# Substitutions in a minibinder against a DUF4440 protein

The target is a bacterial DUF4440 domain-containing protein.

Target sequence: MKIPLLLLSGWALMLPASAALPPQYQNAKDLDVMVGYLKAHEAVMATFTSIDLQHFVIHFGADCQIVFGRAYKPKPAGWVGPADPLEFKRSTCRVDADLGTG

Starting binder sequence: SLEEIIVRIYDGDDVYILRLKKDENGKIHIYFRFPNGVVISMPYNKEGIKLSDFTEKMIRMIVDYFADHFDIKITKVEIQLVQ

Here is the predicted structure of the unmutated complex.
């Protein structure tokens, strides 16, 4: 039973006055995006050494990085909802064809 | 004062290392290391929290998060407080 991180209804009940996601929930969503990239790019998956959710970087191979950032989406002023999803921004090294099966 | 919390998480002979410590900006970070050496790092985004504020219950919640995400079958957990 993985109550605190996987039970969205529990989070909604515990934080009705907050529009921001709890730290663990946001980290989980961001991690899913970065792992999704690994699953789609086997060369990176085979050689990655770390995932950094502060700077949104996957380190792979010899001194190579996959860099992610927040997708820009226009929002009303004063938006307090969840952060924009992460999206791929660049690789500092060559990566082969990046659309695998999935 | 408390400098770091180290948690050893066992799945049989496999050992995962969870570390809670301050980063260079004074914010608490979580580092999770797999047996093969891969590291996942993430901030703990709660303002004003100190390492001394982490209870065993809070630490177990973090451990359970990683165990669920990575299908770790926990056989033992050891918590070490580093002063």
């Amino acid at each position: 039973m993985k109550i605190p991180l996987l039970l969205l209804s529990g989070w909604a009940l515990m934080l009705p006055a907050s529009a921001a996601l709890p730290p663990q929930y946001q980290n989980a969503k961001d991690l899913d995006v970065m792992v999704g990239y690994l699953k789609a790019h086997e060369a990176v998956m085979a050689t990655f050494t770390s995932i950094d959710l502060q700077h949104f970087v996957i380190h792979f191979g010899a001194d190579c990085q996959i860099v992610f950032g927040r997708a820009y989406k226009p929002k009303p002023a004063g938006w307090v909802g969840p952060a924009d999803p992460l999206e791929f921004k660049r690789s500092t090294c060559r990566v082969d064809a990046d659309l695998g099966t999935g | 004062s408390l400098e770091e919390i180290i948690v050893r998480i066992y799945d049989g002979d496999d050992v995962y290392i969870l570390r809670l410590k301050k980063d260079e900006n004074g914010k608490i970070h979580i580092y999770f290391r797999f047996p093969n050496g891969v590291v996942i790092s993430m901030p703990y985004n709660k303002e004003g929290i100190k390492l001394s504020d982490f209870t065993e219950k809070m630490i177990r919640m973090i451990v359970d998060y990683f165990a669920d995400h990575f299908d770790i079958k926990i056989t033992k957990v050891e918590i070490q407080l580093v002063q």

The structures and effects on binding described here are computed, so they are presumably sensible estimates, but none has been measured.

## The pairing strand and its neighbours

The starting design is the first incumbent, the design to beat. What happens on changing binder isoleucine 40 to phenylalanine and aspartate 68 to tryptophan? Ile40, on the fourth strand, rests against target Leu31 and Ile51, while Asp68, on the helix, has no stable contact.

Prediction: The pair is predicted to be damaging. The variant cannot be placed reliably on the target, so its contacts are unknown. A ring may fit poorly where isoleucine sits, but tryptophan could also be responsible.

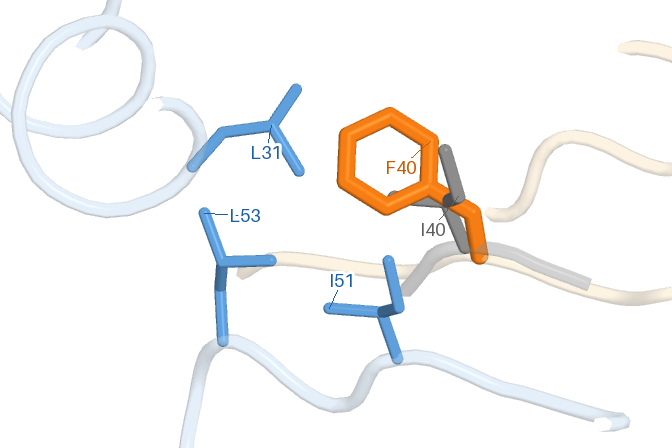
Isoleucine 40 to phenylalanine, overlaid on the earlier pose, with the old side chain gray, the new one orange and target Leu31, Ile51 and Leu53 blue. Only one of the repeated predictions is pictured each time, with dashes for its possible hydrogen bonds; a bond that most other predictions lack is treated as absent in the text.

What follows from changing binder methionine 42 to leucine and tyrosine 44 to leucine? Met42 lies against target Asn27 and Leu53, and Tyr44, in the following loop, grazes target Gln24.

Prediction: This variant is predicted to impair binding severely, and no dependable pose emerges. Branched leucine may fail to follow methionine's flexible path, although the two substitutions cannot be separated.

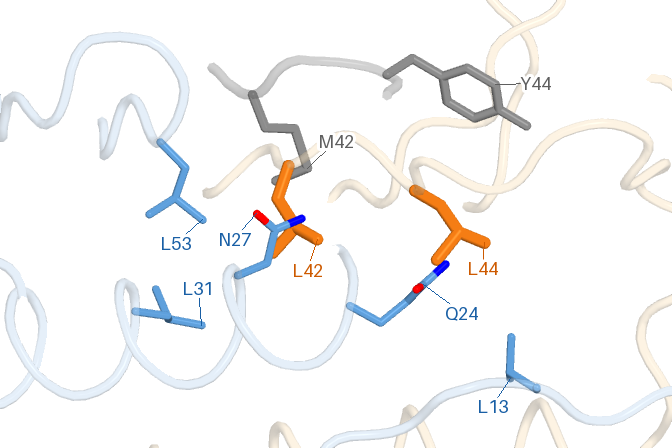
Methionine 42 and tyrosine 44 to leucine, near target Gln24, Asn27 and Leu53.

How does the binder fare with glycine 37 to tyrosine and valine 39 to leucine? Gly37 only brushes target Thr49, whereas Val39 forms backbone hydrogen bonds with target Thr49 and Ile51.

Prediction: Binding is predicted to be impaired, with the binder's placement uncertain. Glycine permits unusual backbone angles and valine favors strands, so either loss might disturb the pairing.

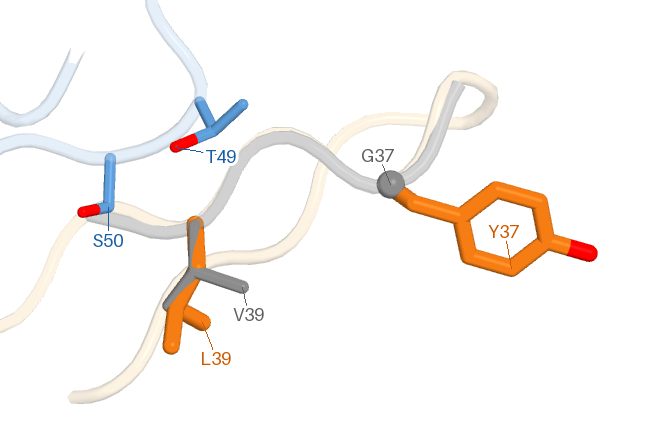
Glycine 37 to tyrosine and valine 39 to leucine, beside target Thr49 and Ser50.

What about binder valine 39 to serine with histidine 69 to tryptophan? Val39 pairs with the target strand, and His69, on the helix, leans on target Leu31.

Prediction: The combination is predicted to be damaging and yields no trustworthy arrangement. Serine may support the strand less well, or tryptophan may crowd the target helix.

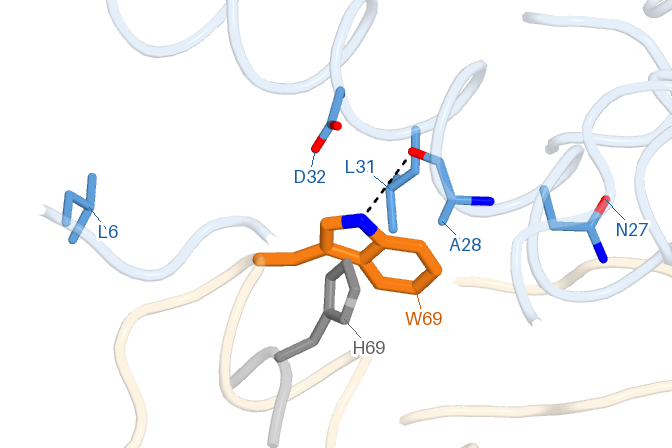
Histidine 69 to tryptophan, near target Ala28, Leu31 and Asp32.

What is the effect of binder histidine 29 to arginine and tyrosine 65 to asparagine? His29, on the third strand, touches and hydrogen bonds to target Gln54. Tyr65, on the helix, covers target Ala28.

Prediction: A large impairment of binding is predicted, and the pose is unresolved. Small, polar asparagine may cover alanine poorly, but arginine's share is unknown.

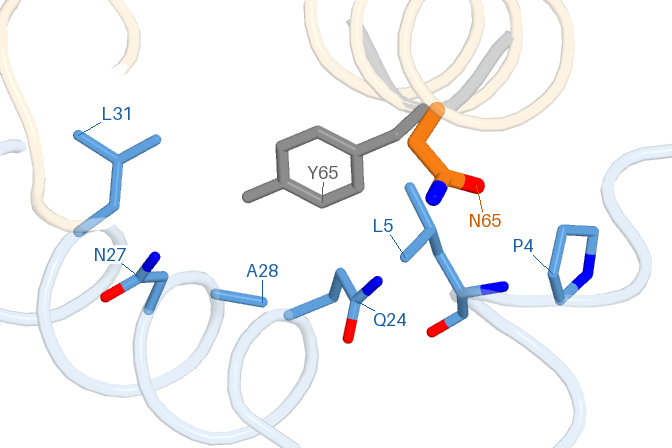
Tyrosine 65 to asparagine, overlaid on the earlier pose, near target Gln24, Asn27 and Ala28.

What does binder serine 41 to phenylalanine do alone? Ser41 makes backbone hydrogen bonds with target Ile51 and Leu53.

Prediction: It is predicted to impair binding, leaving no reliable contacts to inspect. Phenylalanine has the same backbone groups, so the side chain apparently matters too, perhaps here through its bulk.

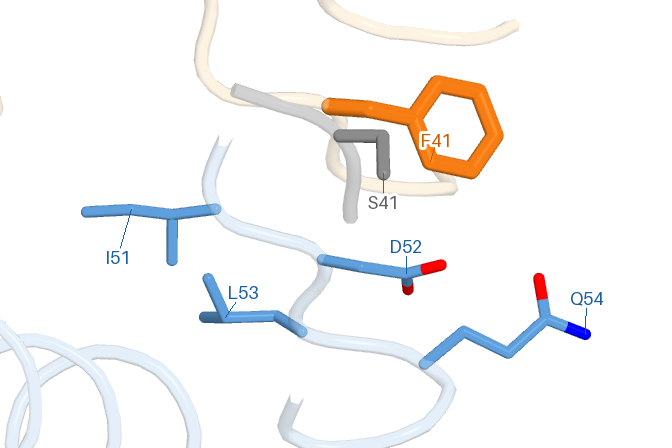
Serine 41 to phenylalanine, beside target Ile51, Asp52, Leu53 and Gln54.

How do binder valine 38 to tryptophan and serine 41 to alanine compare with the incumbent? Val38 nestles against target Phe48 and Thr49, and Ser41 pairs with the target backbone.

Prediction: Together they are predicted to be highly damaging, with no settled pose. Tryptophan may overfill valine's space, or serine's hydroxyl may be missed.

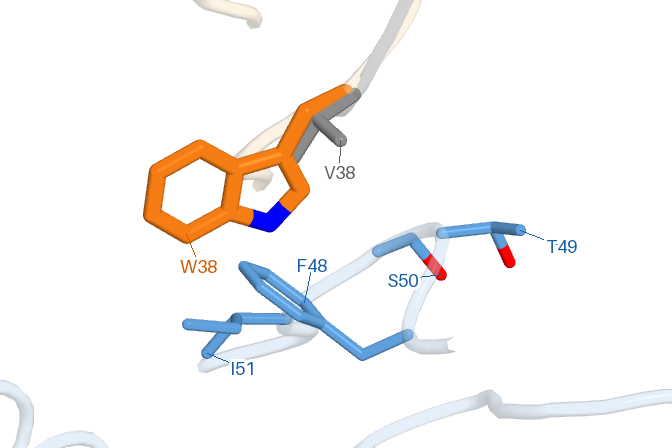
Valine 38 to tryptophan, overlaid on the earlier pose, near target Phe48 and Thr49.

What results from binder serine 41 to histidine and tyrosine 44 to lysine? Ser41 bonds to the target strand, while Tyr44 just reaches target Gln24.

Prediction: The variant is predicted to impair binding greatly. Its placement is too uncertain to explain why, though a ring at position 41 may again fit badly.

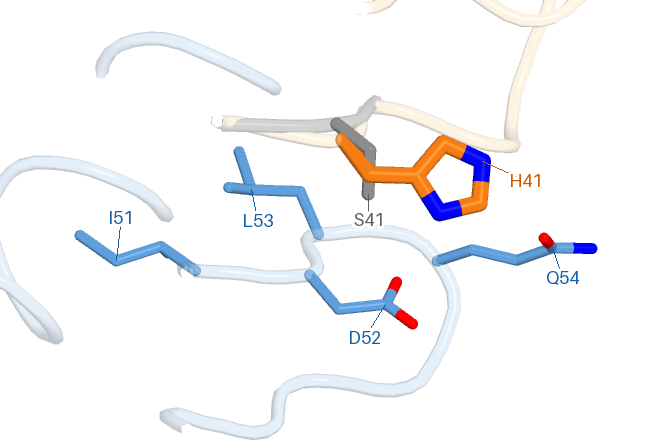
Serine 41 to histidine, overlaid on the earlier pose, beside target Ile51, Asp52 and Leu53.

What happens with binder methionine 42 to phenylalanine and tyrosine 65 to phenylalanine? Met42 contacts target Asn27 and Leu53, and Tyr65 contacts target Ala28.

Prediction: This pair is predicted to be very damaging, and no credible complex results. Position 65 loses only a hydroxyl, which casts suspicion on the rigid ring at 42 without isolating it.

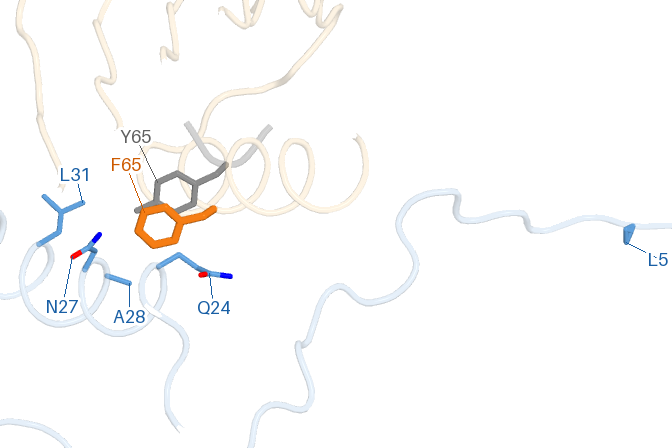
Tyrosine 65 to phenylalanine, near target Gln24, Asn27, Ala28 and Leu31.

What if the only substitution is binder serine 41 to glycine, opposite its backbone partners, target Ile51 and Leu53?

Prediction: Binding is predicted to be sharply impaired, and the binder finds no definite position. Glycine's flexibility probably makes the strand harder to hold in shape.

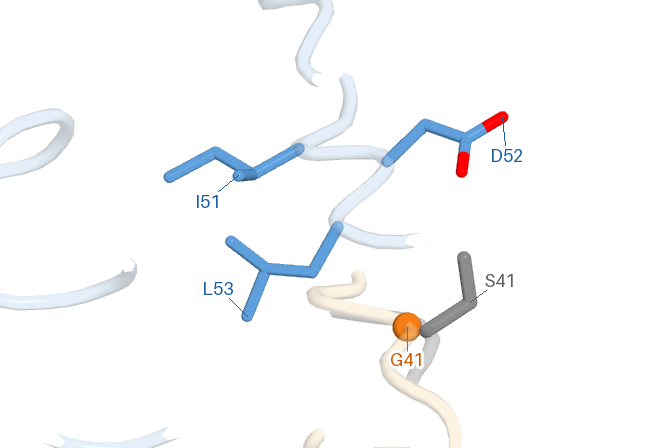
Serine 41 to glycine, beside target Ile51, Asp52 and Leu53.

How does binder serine 41 to aspartate fare alongside tyrosine 44 to alanine? The old residues supply, respectively, strand pairing and a faint touch on target Gln24.

Prediction: The substitutions are predicted to be strongly damaging, with no reliable pose. Aspartate might repel target Asp52, but charge cannot explain the other losses at position 41, and removing Tyr44 may contribute.

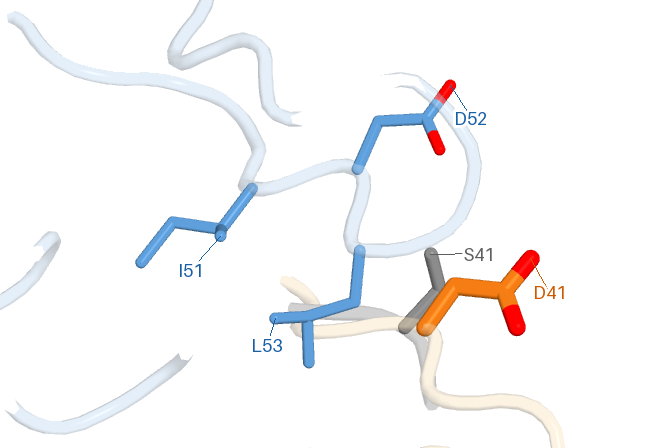
Serine 41 to aspartate, with target Ile51, Asp52 and Leu53.

## Around the start of the target helix and target Gln54

What comes of binder methionine 61 to phenylalanine and aspartate 68 to asparagine? Neither of these helix residues touches the target consistently.

Prediction: The pair is predicted to be tolerated, with little net change, so the incumbent stays. Phe61 reaches target Gln24 and Tyr25, while binder Asn45 loses target Pro23. The gain and loss may cancel.

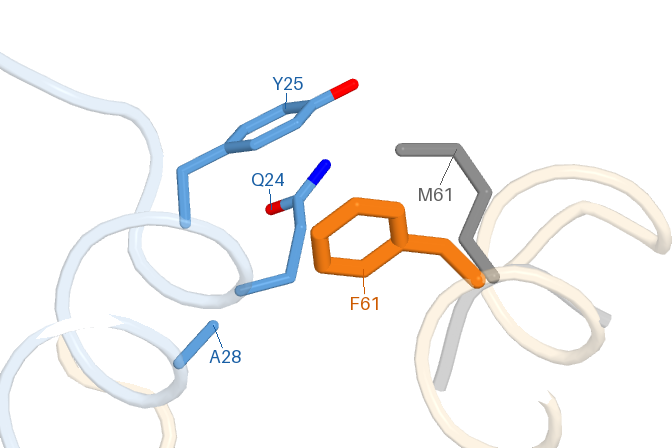
Methionine 61 to phenylalanine near target Gln24 and Tyr25, with the old binder overlaid on the new pose.

What does binder proline 43 to leucine do? Pro43 ends the pairing strand, touching target Gln54 and hydrogen bonding through its backbone to target Asn27.

Prediction: It is predicted to be severely damaging, and the new contacts cannot be assigned. Proline's ring likely holds the backbone in a shape that serves both interactions.

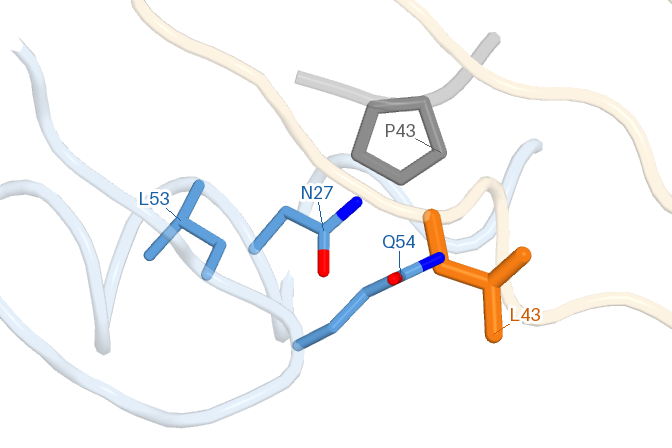
Proline 43 to leucine, near target Asn27, Leu53 and Gln54.

What follows from binder histidine 29 to methionine and aspartate 68 to serine? His29 touches and hydrogen bonds to target Gln54, while Asp68 has no regular partner.

Prediction: This variant is predicted to be advantageous and becomes the incumbent, carrying both substitutions forward. The pose shifts, Met29 touches target Gln54 without the hydrogen bond, and Ser68 skims target Leu7. These contacts do not clearly explain the gain, and neither substitution can claim it alone.

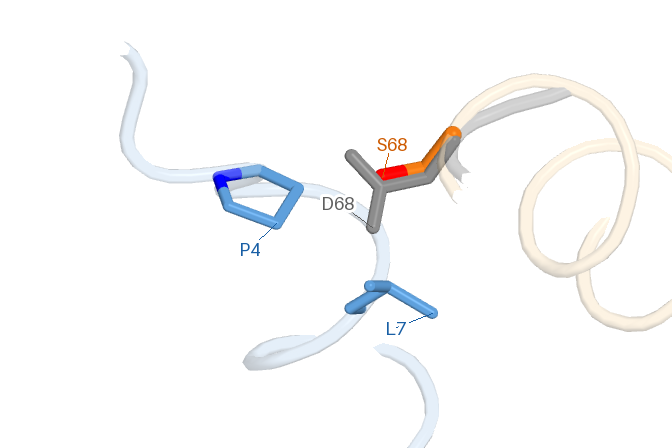
Aspartate 68 to serine near target Pro4 and Leu7, with the old binder overlaid on the new pose.

How does this incumbent respond to tyrosine 65 to methionine? Binder Tyr65 sits against target Ala28.

Prediction: The substitution is predicted to improve binding greatly and is kept. The pose shifts again, and Met65 spans target Gln24, Asn27 and Ala28. Binder Tyr44 gains target Pro23, while binder His69 now touches target Ala28 and hydrogen bonds to its backbone. A flexible, nonpolar chain probably lets the helices settle together better than a ring does. The earlier asparagine and phenylalanine lack this combination of properties, though both came with other substitutions.

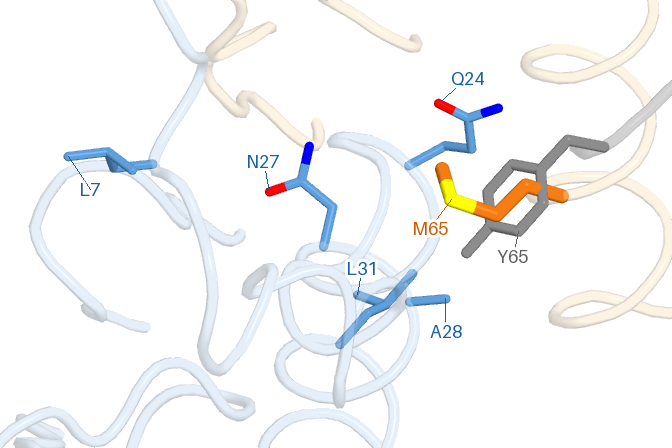
Tyrosine 65 to methionine, near target Gln24, Asn27 and Ala28.

## Along the target strand and around target Leu31

What is the effect of binder valine 39 to isoleucine? Val39 pairs through its backbone with target Thr49 and Ile51.

Prediction: Isoleucine is predicted to be tolerated, making essentially no difference, and the incumbent keeps valine. The backbone bonds persist. Both residues branch at the beta carbon, a strand-favoring feature whose absence may have hurt the leucine and serine variants.

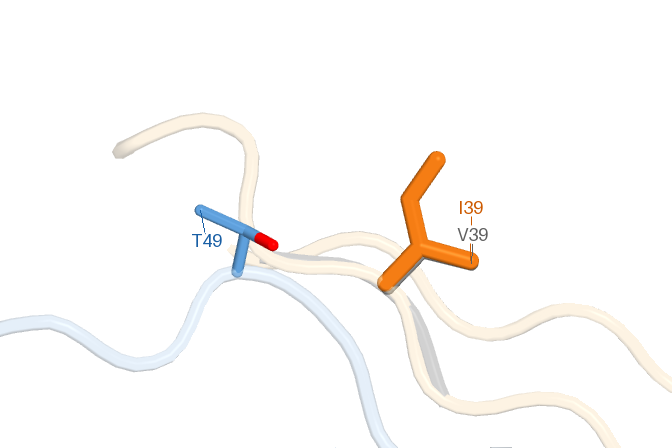
Valine 39 to isoleucine, beside target Thr49.

What happens with binder phenylalanine 66 to proline and histidine 69 to asparagine? Phe66, on the helix, has no lasting target contact. His69 touches target Ala28, Leu31 and Asp32, hydrogen bonding to Asp32 and the Ala28 backbone.

Prediction: The pair is predicted to improve binding, and this variant becomes the incumbent. Pro66 lightly meets target Leu31. Asn69 lies against target Leu31 and Val35, keeps a hydrogen bond to Asp32 and bonds through its own backbone to target Lys39. Binder Lys46 gains target Pro23, and binder Phe70 trades target Leu31 for Phe48. Proline often bends helices and may redirect this one, but its effect cannot be separated from asparagine's.

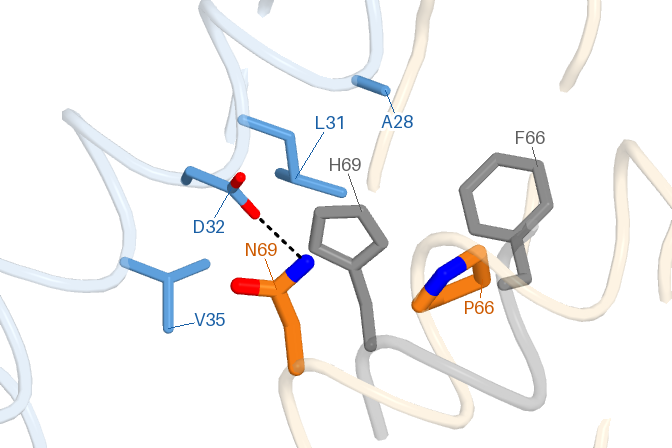
Phenylalanine 66 to proline and histidine 69 to asparagine, near target Leu31, Asp32 and Val35.

What does binder isoleucine 40 to lysine do? Ile40 rests against target Leu31 and Ile51.

Prediction: Lysine is predicted to be highly damaging, so the incumbent stands. No convincing pose remains, plausibly because burying a charge between nonpolar side chains is costly. The earlier phenylalanine variant hints that shape matters as well.

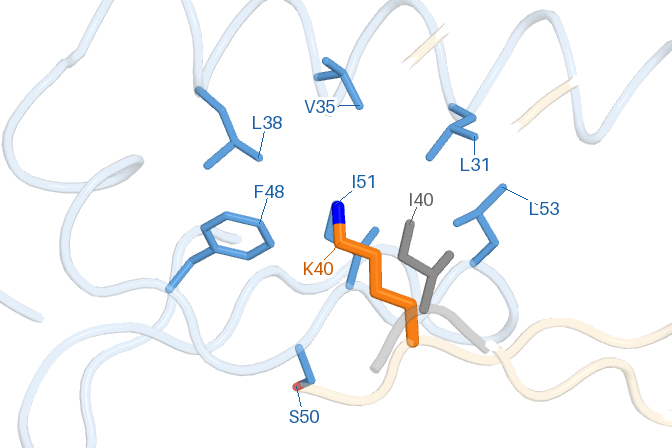
Isoleucine 40 to lysine, overlaid on the earlier pose, among target Leu31, Phe48, Ile51 and Leu53.

## The whole interface

The best design carries histidine 29 to methionine, tyrosine 65 to methionine, phenylalanine 66 to proline, aspartate 68 to serine and histidine 69 to asparagine. It is predicted to bind far better than the start, and its interface is modelled with confidence.

Final binder sequence: SLEEIIVRIYDGDDVYILRLKKDENGKIMIYFRFPNGVVISMPYNKEGIKLSDFTEKMIRMIVDMPASNFDIKITKVEIQLVQ

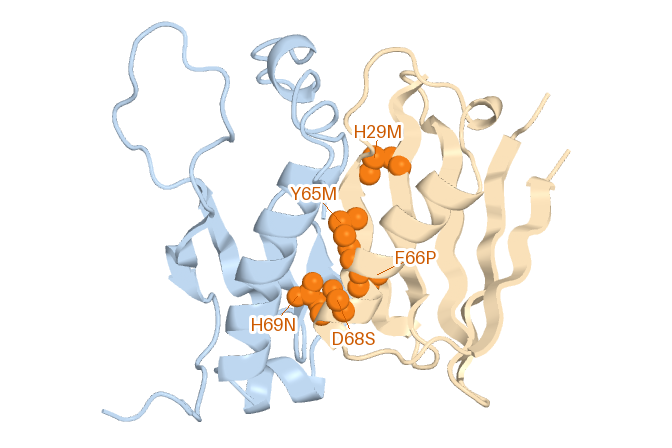
The final complex, with the target pale blue, the binder pale orange and the side chains that differ from the start as orange spheres.

The predictions favor a binder strand whose positions 39 and 41 pair with the backbone of target Thr49, Ile51 and Leu53, using valine or isoleucine at 39 and serine at 41. Moderately sized nonpolar side chains flank these bonds: binder Val38 against target Phe48, Ile40 against target Leu31 and Ile51, and Met42 against target Asn27 and Leu53. Binder Pro43 closes the strand, and Tyr44 and Lys46 in the next loop meet target Pro23.

On the binder helix, the clearest predicted gain comes from flexible, nonpolar Met65 over target Gln24, Asn27 and Ala28. Small, polar Asn69, bonded to target Asp32, is favored together with Pro66, in a pose that sets binder Phe70 against target Val35, Leu38 and Phe48.

The predictions argue against lysine at binder position 40, glycine or phenylalanine at 41, and leucine at 43. Rings at 38, 40 and 42 and tryptophan at 69 also look unfavorable, although that evidence comes only from paired substitutions.